A tryptophan sits near the start of a short, greasy helix on our target, a COQ10 START domain-containing protein (annotated as coenzyme Q-binding) from Planctomycetota. That helix, a nearby pair of strands and the loops around them form the site for an 80-residue helical minibinder. Every structure and outcome here is a computer prediction, not a measurement.

The target: MVTVRRGETGRGWLLETDLWVPQQRETVFSLFADAFQLEAITPPWLNFEVITPRPIAIAAGTRIDYRLRLHGIPIRWQSEITVWEPPFRFVDEQRRGPYRWWRHEHVFEELDGGTVCHDRVEYGVPGGWLANRLFVERDVKRIFEYRREVIPRVLEQSVSTRGGRDVSGRA

The starting binder: PSEEERRILRMFEELRREAPEEYRAIYRYLFLRTVGGEVDPGSEALRRVKEENRRIVEEGSPKARRLAREVERVMERLLR

Here is the predicted structure of the unmutated complex.
């Protein structure tokens, strides 16, 4: 479901996954258009927090700063939205963070009355194959496996009521 | 993977079984080197990880010292 393989150059990796949800594409895209919604779909063990103050008007060129913990180590991360094509597609790229490079393409397609969310992450790792084998590949897969599990629930809550991270998760 | 990388992975596996606390310290240091310059420099966790690794290089068991040196050498090359 979530797959990782070597990138074409042999210096990095490619993560791919898709997820179908019953909501309309514009509704699905709006989840990602609010940067603070990332906190709801990011694994809780990362202690993920958006640092950039509200409001954030997302457009191409927008930069967002985050704080999180990886294996107990506090990390500062900055991403830039390099492509913003609502409700079809956007790309975020690391400008400062733990990877050598990180490019995450999000594509949203209408299918069977709902939406398919496609994720394609091209990434490079300091420490190359060794670091990827020991921890990075597993960590990145876990993040996207968590997102696949949580996004449908968050979307159901957004349609019926604004509940967010309610422990029940019911909409 | 290169023969060097396979050898280092075996060294990690052996140390995990024989001296798990030294293994964890080296593993955390390798992780620090991987996540690099965006680590919060004022962090006590960062300072502790660096100090633990330095102590292993200087005072650790023979296997731990060898692994810590190999990790440092390889990471200096890979981080260029």
């Amino acid at each position: 479901m979530v797959t990782v393989r070597r990138g074409e150059t042999g210096r990095g990796w490619l993560l791919e996954t898709d997820l179908w949800v019953p909501q309309q594409r514009e509704t699905v895209f709006s989840l990602f258009a609010d940067a603070f919604q990332l906190e709801a779909i990011t694994p809780p063990w990362l202690n993920f927090e958006v640092i950039t103050p509200r409001p954030i008007a997302i457009a191409a060129g927008t930069r967002i700063d985050y704080r999180l913990r990886l294996h107990g180590i506090p990390i500062r991360w900055q991403s830039e939205i390099t492509v913003w094509e609502p409700p079809f597609r956007f790309v975020d790229e690391q400008r400062r963070g733990p990877y050598r490079w990180w490019r995450h393409e999000h594509v949203f397609e209408e299918l069977d009355g709902g939406t398919v969310c496609h994720d394609r992450v091209e990434y490079g790792v300091p420490g190359g194959w060794l670091a990827n084998r020991l921890f990075v590949e597993r960590d990145v897969k876990r993040i996207f496996e968590y997102r696949r599990e949580v996004i449908p629930r968050v979307l159901e809550q957004s349609v019926s009521t604004r509940g967010g991270r309610d422990v029940s998760g019911r909409a | 993977p290169s023969e060097e990388e396979r050898r280092i992975l075996r060294m990690f596996e052996e140390l995990r079984r024989e001296a798990p606390e030294e293994y964890r310290a080296i593993y955390r240091y390798l992780f620090l080197r991987t996540v690099g310059g965006e680590v919060d420099p004022g962090s006590e966790a960062l300072r502790r990880v660096k100090e633990e690794n330095r102590r292993i290089v200087e005072e650790g068991s023979p296997k731990a010292r060898r692994l810590a040196r190999e990790v440092e050498r390889v990471m200096e090359r890979l981080l260029r």

The binder's first helix lies against target W129, L130 and L134. Its second helix crosses target F135, and the loop that follows runs alongside target P74 and R76. Substitutions are always in the binder, and each design is compared with the parent, the best sequence so far.

What happens with F31→V in the second helix, plus M75→L and L79→Y in the fourth?

Result: Predicted affinity is essentially unchanged, and the parent stays. The smaller V31 still touches target H71 and F135 but no longer reaches L70 or I73. L75 loses contact with target G127, while Y79 gives up a backbone hydrogen bond to target R100 and makes a new bond to the G127 backbone. Gains and losses may cancel.

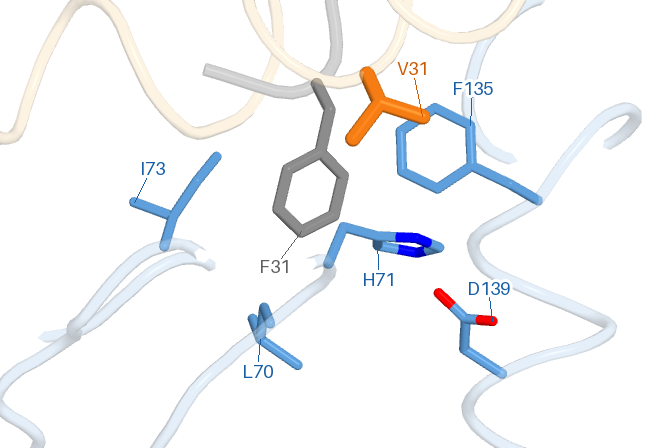
F31→V near target L70, H71, I73 and F135, with the old side chain gray, the new one orange and target residues blue. In every panel, a dashed line is a polar contact in that particular model; the text counts only contacts that most of the models share.

What does V71→F do in the fourth helix?

Result: It is expected to enhance affinity, and this design becomes the parent. The valine has no steady contact with the target, whereas the phenylalanine reaches target L130, L134 and F135. Covering this hydrophobic face plausibly explains the gain. Elsewhere, binder D40 picks up a salt bridge with target R76.

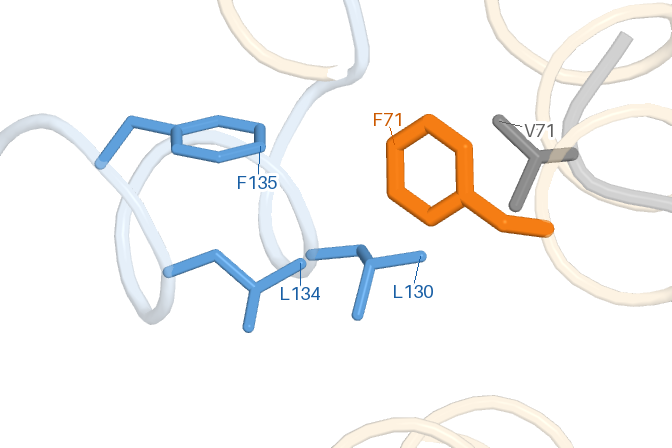
V71→F with target L130, L134 and F135.

How about T34→W in the second helix, together with F71→L?

Result: Predicted affinity increases greatly, and both substitutions are carried forward. T34 rests only on target P126. The tryptophan spreads across target P98, V125, P126, F135 and V136 and hydrogen-bonds to the P126 backbone, a natural fit for a broad ring with a polar NH. Since L71 gives up the phenylalanine's contacts, W34 is the likelier source of the gain, though this design cannot separate them.

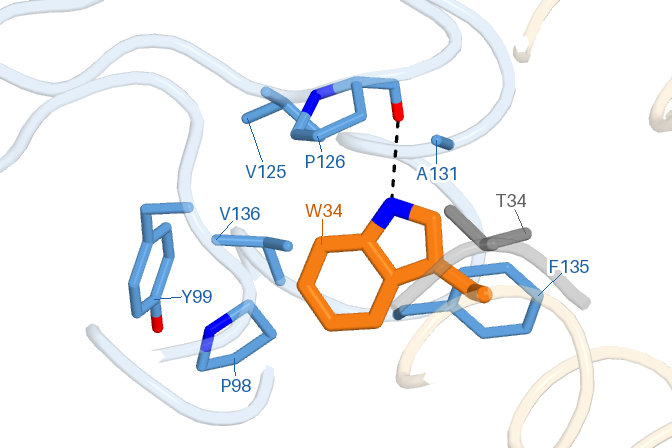
T34→W with target P98, V125, P126, F135 and V136.

What comes of combining E13→Q, Y27→R and E38→D?

Result: Predicted affinity decreases sharply. Binder Y27 lies against target H71, L134 and F135, hydrogen-bonding to H71 and the L134 backbone. Arginine keeps only the F135 contact and brings a positive charge near target R138, making it the main suspect. D38 retains the salt bridge to target R96 but loses P98, and position 13 is peripheral either way.

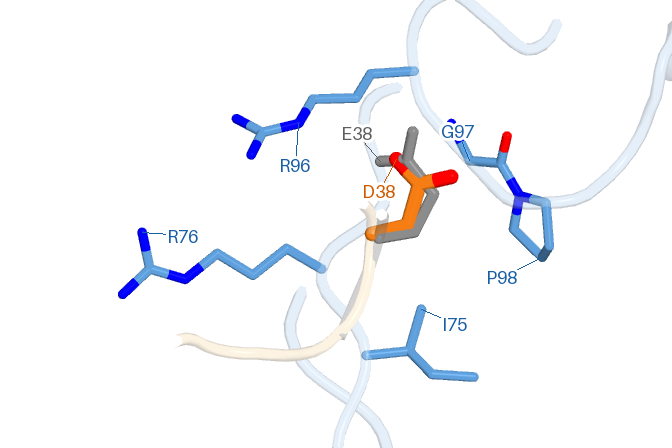
E38→D with target R76, R96, G97 and P98.

And P1→E, L30→E and D40→N?

Result: This set is expected to reduce affinity severely. No reliable bound structure emerges, so only the parent's contacts offer clues. There, P1 touches target W129, L30 touches F135, and D40 forms salt bridges with R67 and R76. Putting charges beside aromatic rings and removing one beside arginines could each be costly.

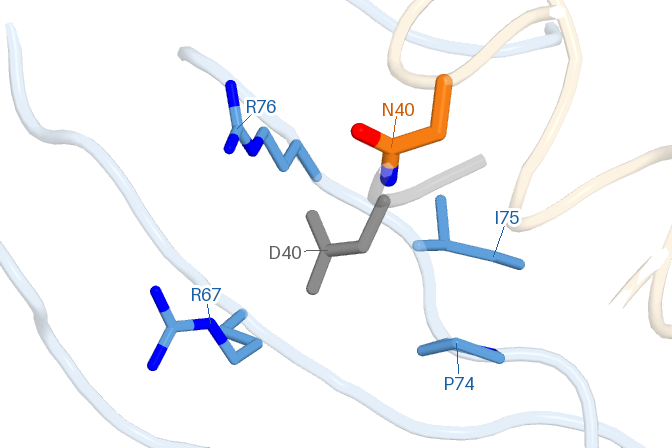
D40→N near target R67, P74 and R76, with the variant overlaid on the parent's pose.

Does V39→Q, in the loop after the second helix, make a difference?

Result: Predicted affinity holds about level, so the parent is kept. The valine sits against target I73, while the glutamine only grazes the stretch from I73 to R76. Binder V49 now meets I73, perhaps compensating. Position 39 seems able to accept a polar side chain.

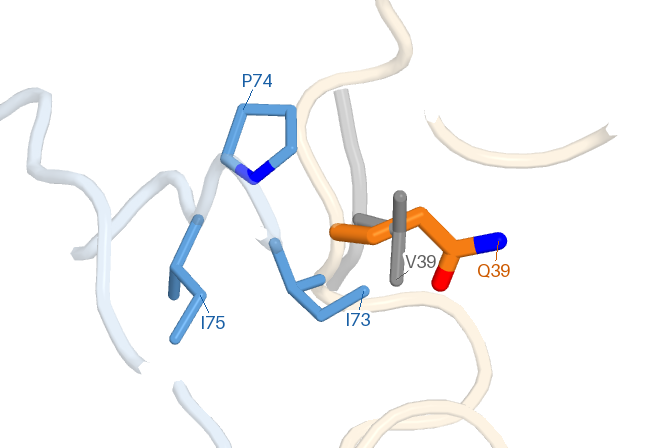
V39→Q with target I73, P74 and I75.

What follows from L9→R in the first helix and R28→D in the second?

Result: Predicted affinity falls steeply, and the binder shifts on the target. L9 nestles among target W129, L130, R133 and L134. Arginine retains only R133, a neighbor of the same charge. D28 also loses a hydrogen bond to the target's H71 backbone, so either substitution could contribute.

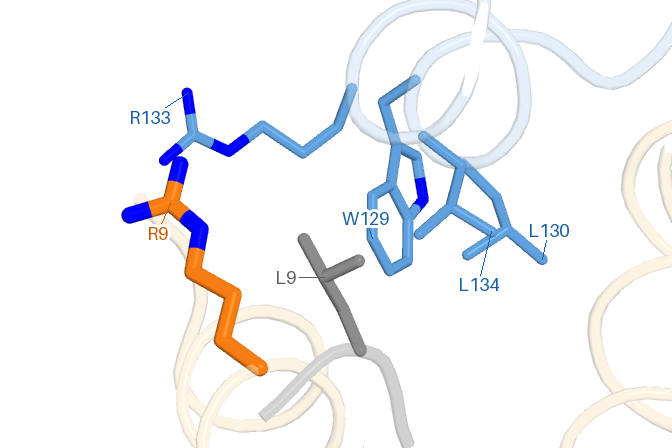
L9→R with target W129, L130, R133 and L134.

How do L9→G, V49→A and M75→F fare together?

Result: They are expected to reduce affinity by a wide margin. With no side chain, G9 hardly reaches the target helix, and glycine may also loosen the binder's own helix. A49 loses a faint contact with target I73. F75 extends methionine's contact with target L130 to A131, L134 and F135, but binder Y27 loses its hold on L134. More contacts at one position do not guarantee a better interface.

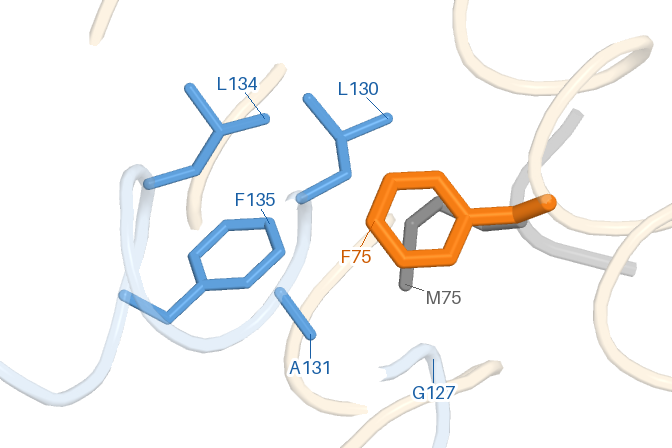
M75→F with target L130, A131, L134 and F135.

What about L30→A and L32→G in the second helix, with E38→Y in the loop?

Result: Predicted affinity increases, making this the new parent. Y38 gives up the salt bridge to target R96 and instead lies against R96, G97 and P98, keeping the backbone hydrogen bond with R76. A flat ring suits such a surface. A30 still touches target F135, and G32 largely withdraws from I73 as binder V35 makes contact there. The credit cannot be assigned to any one substitution.

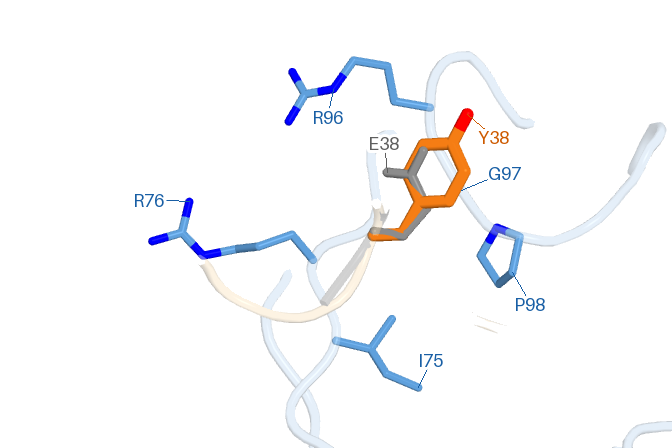
E38→Y with target R76, R96, G97 and P98.

What if W34→T, Y38→E and L71→V restore the starting residues at those positions?

Result: Predicted affinity decreases. T34 merely brushes the hollow that tryptophan fills, and position 71 has little contact either way. E38 regains its salt bridge to target R96, but that is not enough. As only A30 and G32 now differ from the start, they evidently cannot sustain the parent's predicted affinity alone.

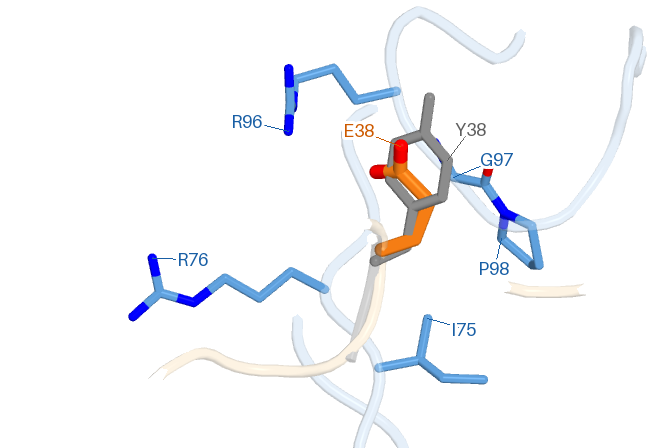
Y38→E with target R76, R96, G97 and P98.

What does W34→N do by itself?

Result: It is expected to reduce affinity dramatically. Asparagine preserves the hydrogen bond to the target's P126 backbone and still touches F135, but loses the packing against P98, V125, P126 and V136. This isolates position 34 and suggests that the tryptophan's value lies mostly in its large nonpolar surface.

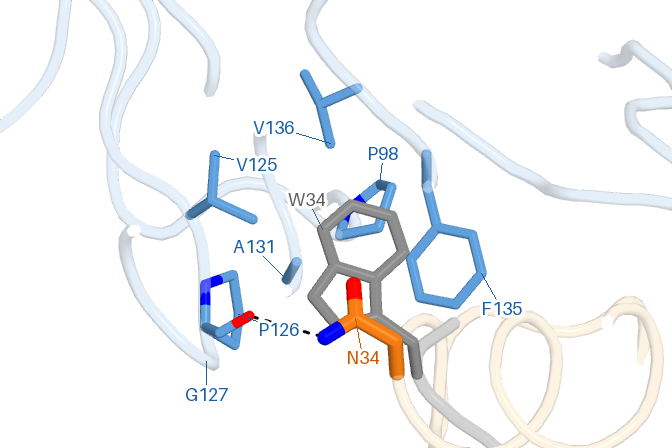
W34→N with target P98, V125, P126, F135 and V136.

Where do G32→L, Y38→P and V49→Y lead?

Result: Predicted affinity goes down. L32 regains contact with target I73, and Y49 keeps its own while adding a hydrogen bond to the H71 backbone. P38 maintains the backbone bond with target R76 but trades R96 for I75. Binder R28, F31 and V35 each lose a contact, hinting at crowding, though the contacts give no clear explanation.

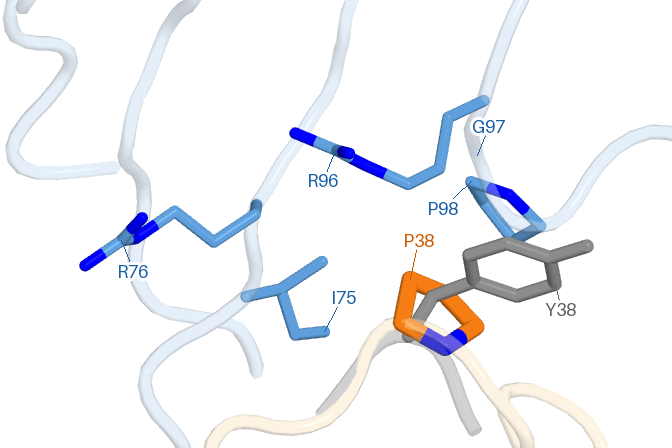
Y38→P with target I75, R76, R96, G97 and P98.

What is the effect of Y27→L paired with D40→N?

Result: A large decrease in affinity is predicted. L27 touches only target L134, losing H71, F135 and the tyrosine's hydrogen bond to the L134 backbone. Although close to aspartate in shape, the uncharged N40 makes no steady contact: the salt bridges to target R67 and R76 and the backbone bond with P74 all vanish. Either loss could account for the drop.

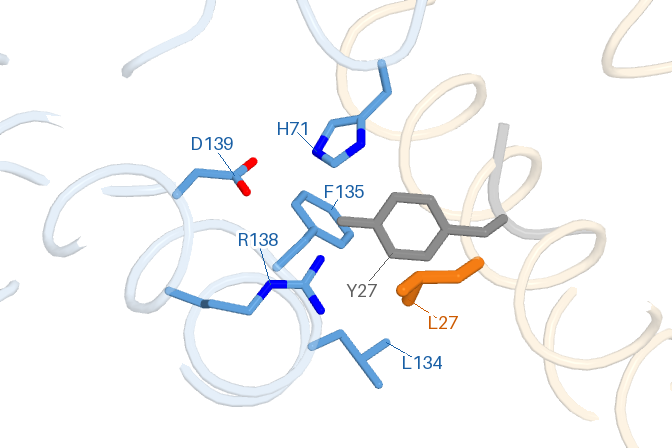
Y27→L with target H71, L134, F135 and R138.

How does the binder respond to E5→T, A30→K and V49→T?

Result: Predicted affinity decreases heavily, and the complex can no longer be modelled with confidence. In the parent, E5 lies on target W129 and L130, A30 on F135, and V49 on I73. Lysine would place a charge beside F135, as glutamate did earlier. That is suggestive, but neither charge is tested alone.

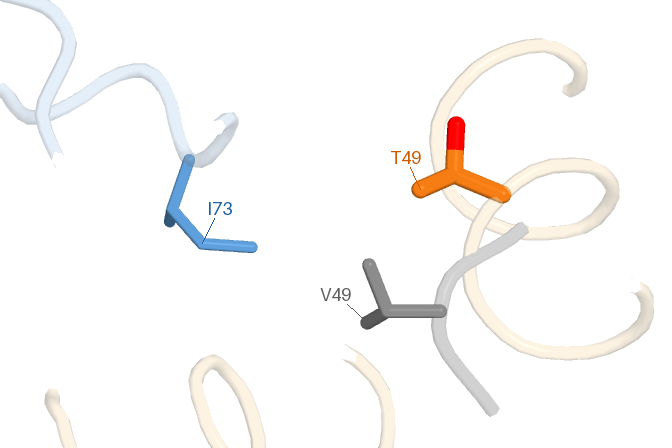
V49→T beside target I73, with the variant overlaid on the parent's pose.

What do I8→V and Y38→I bring?

Result: The pair is expected to reduce affinity substantially. V8 still touches target L130. I38, however, keeps only P98, losing R96, G97 and the backbone hydrogen bond with R76 that glutamate, aspartate, tyrosine and proline all make. The branched side chain may push the loop out of position.

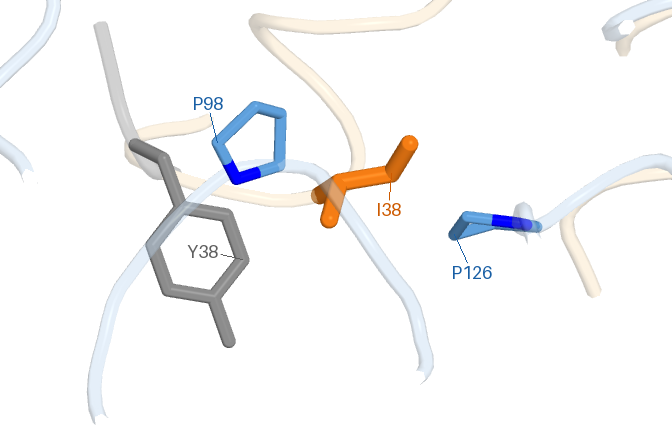
Y38→I with target P98 and P126, with the parent overlaid on the new pose.

What happens with E5→V alone, in the first helix?

Result: Predicted affinity decreases, and the parent stands. Valine touches target W129 and L130 just as glutamate does, but binder I8 loses its contact with L130. A short, branched residue is less suited to a helix and may disturb the packing, although the contacts explain this only in part.

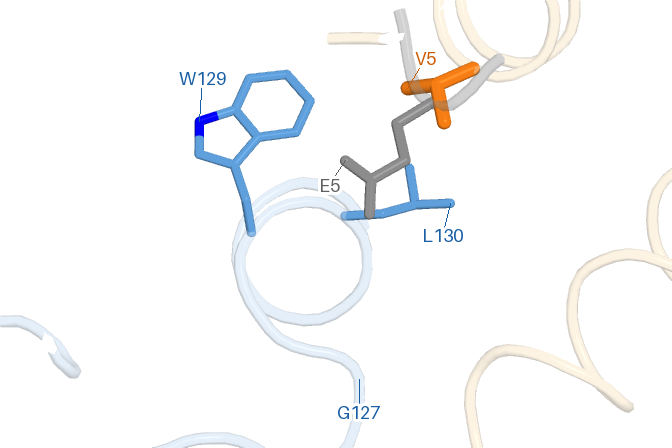
E5→V with target G127, W129 and L130.

The best design overall carries L30→A, L32→G, T34→W, E38→Y and V71→L. Its interface is modelled with confidence, and its predicted affinity is far above that of the start.

Its sequence: PSEEERRILRMFEELRREAPEEYRAIYRYAFGRWVGGYVDPGSEALRRVKEENRRIVEEGSPKARRLARELERVMERLLR

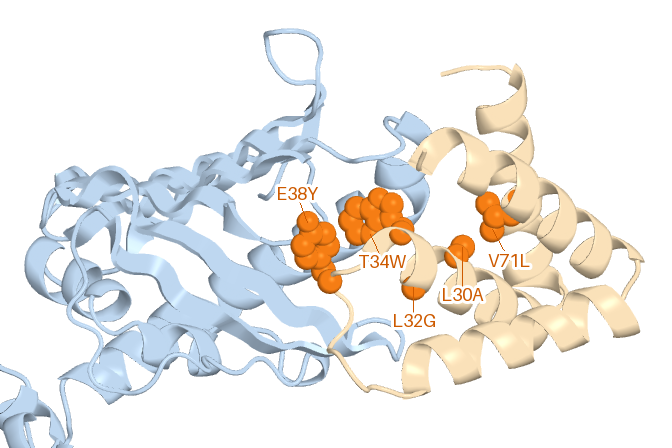
The final complex, with the target pale blue, the binder pale orange and side chains that differ from the start shown as orange spheres.

So what does this target want? Most clearly, the predictions favor tryptophan at binder position 34, filling the hollow between target P98, V125, P126, F135 and V136. With less certainty, since these positions changed in groups, they favor leucine at 9 against the target's W129 helix and tyrosine at 27 against H71, L134 and F135. In the binder's loop, they favor aspartate at 40 facing target R67 and R76, and a residue at 38, such as tyrosine, that covers R96, G97 and P98 while preserving the backbone bond with R76.

Binder position 39 appears tolerant, and phenylalanine at 71 helps in the modelled complex without W34. The predictions argue against a small residue at 34, valine at 5 and probably isoleucine at 38. They also caution against charges at 30, beside target F135, and positive side chains facing target R133 or R138.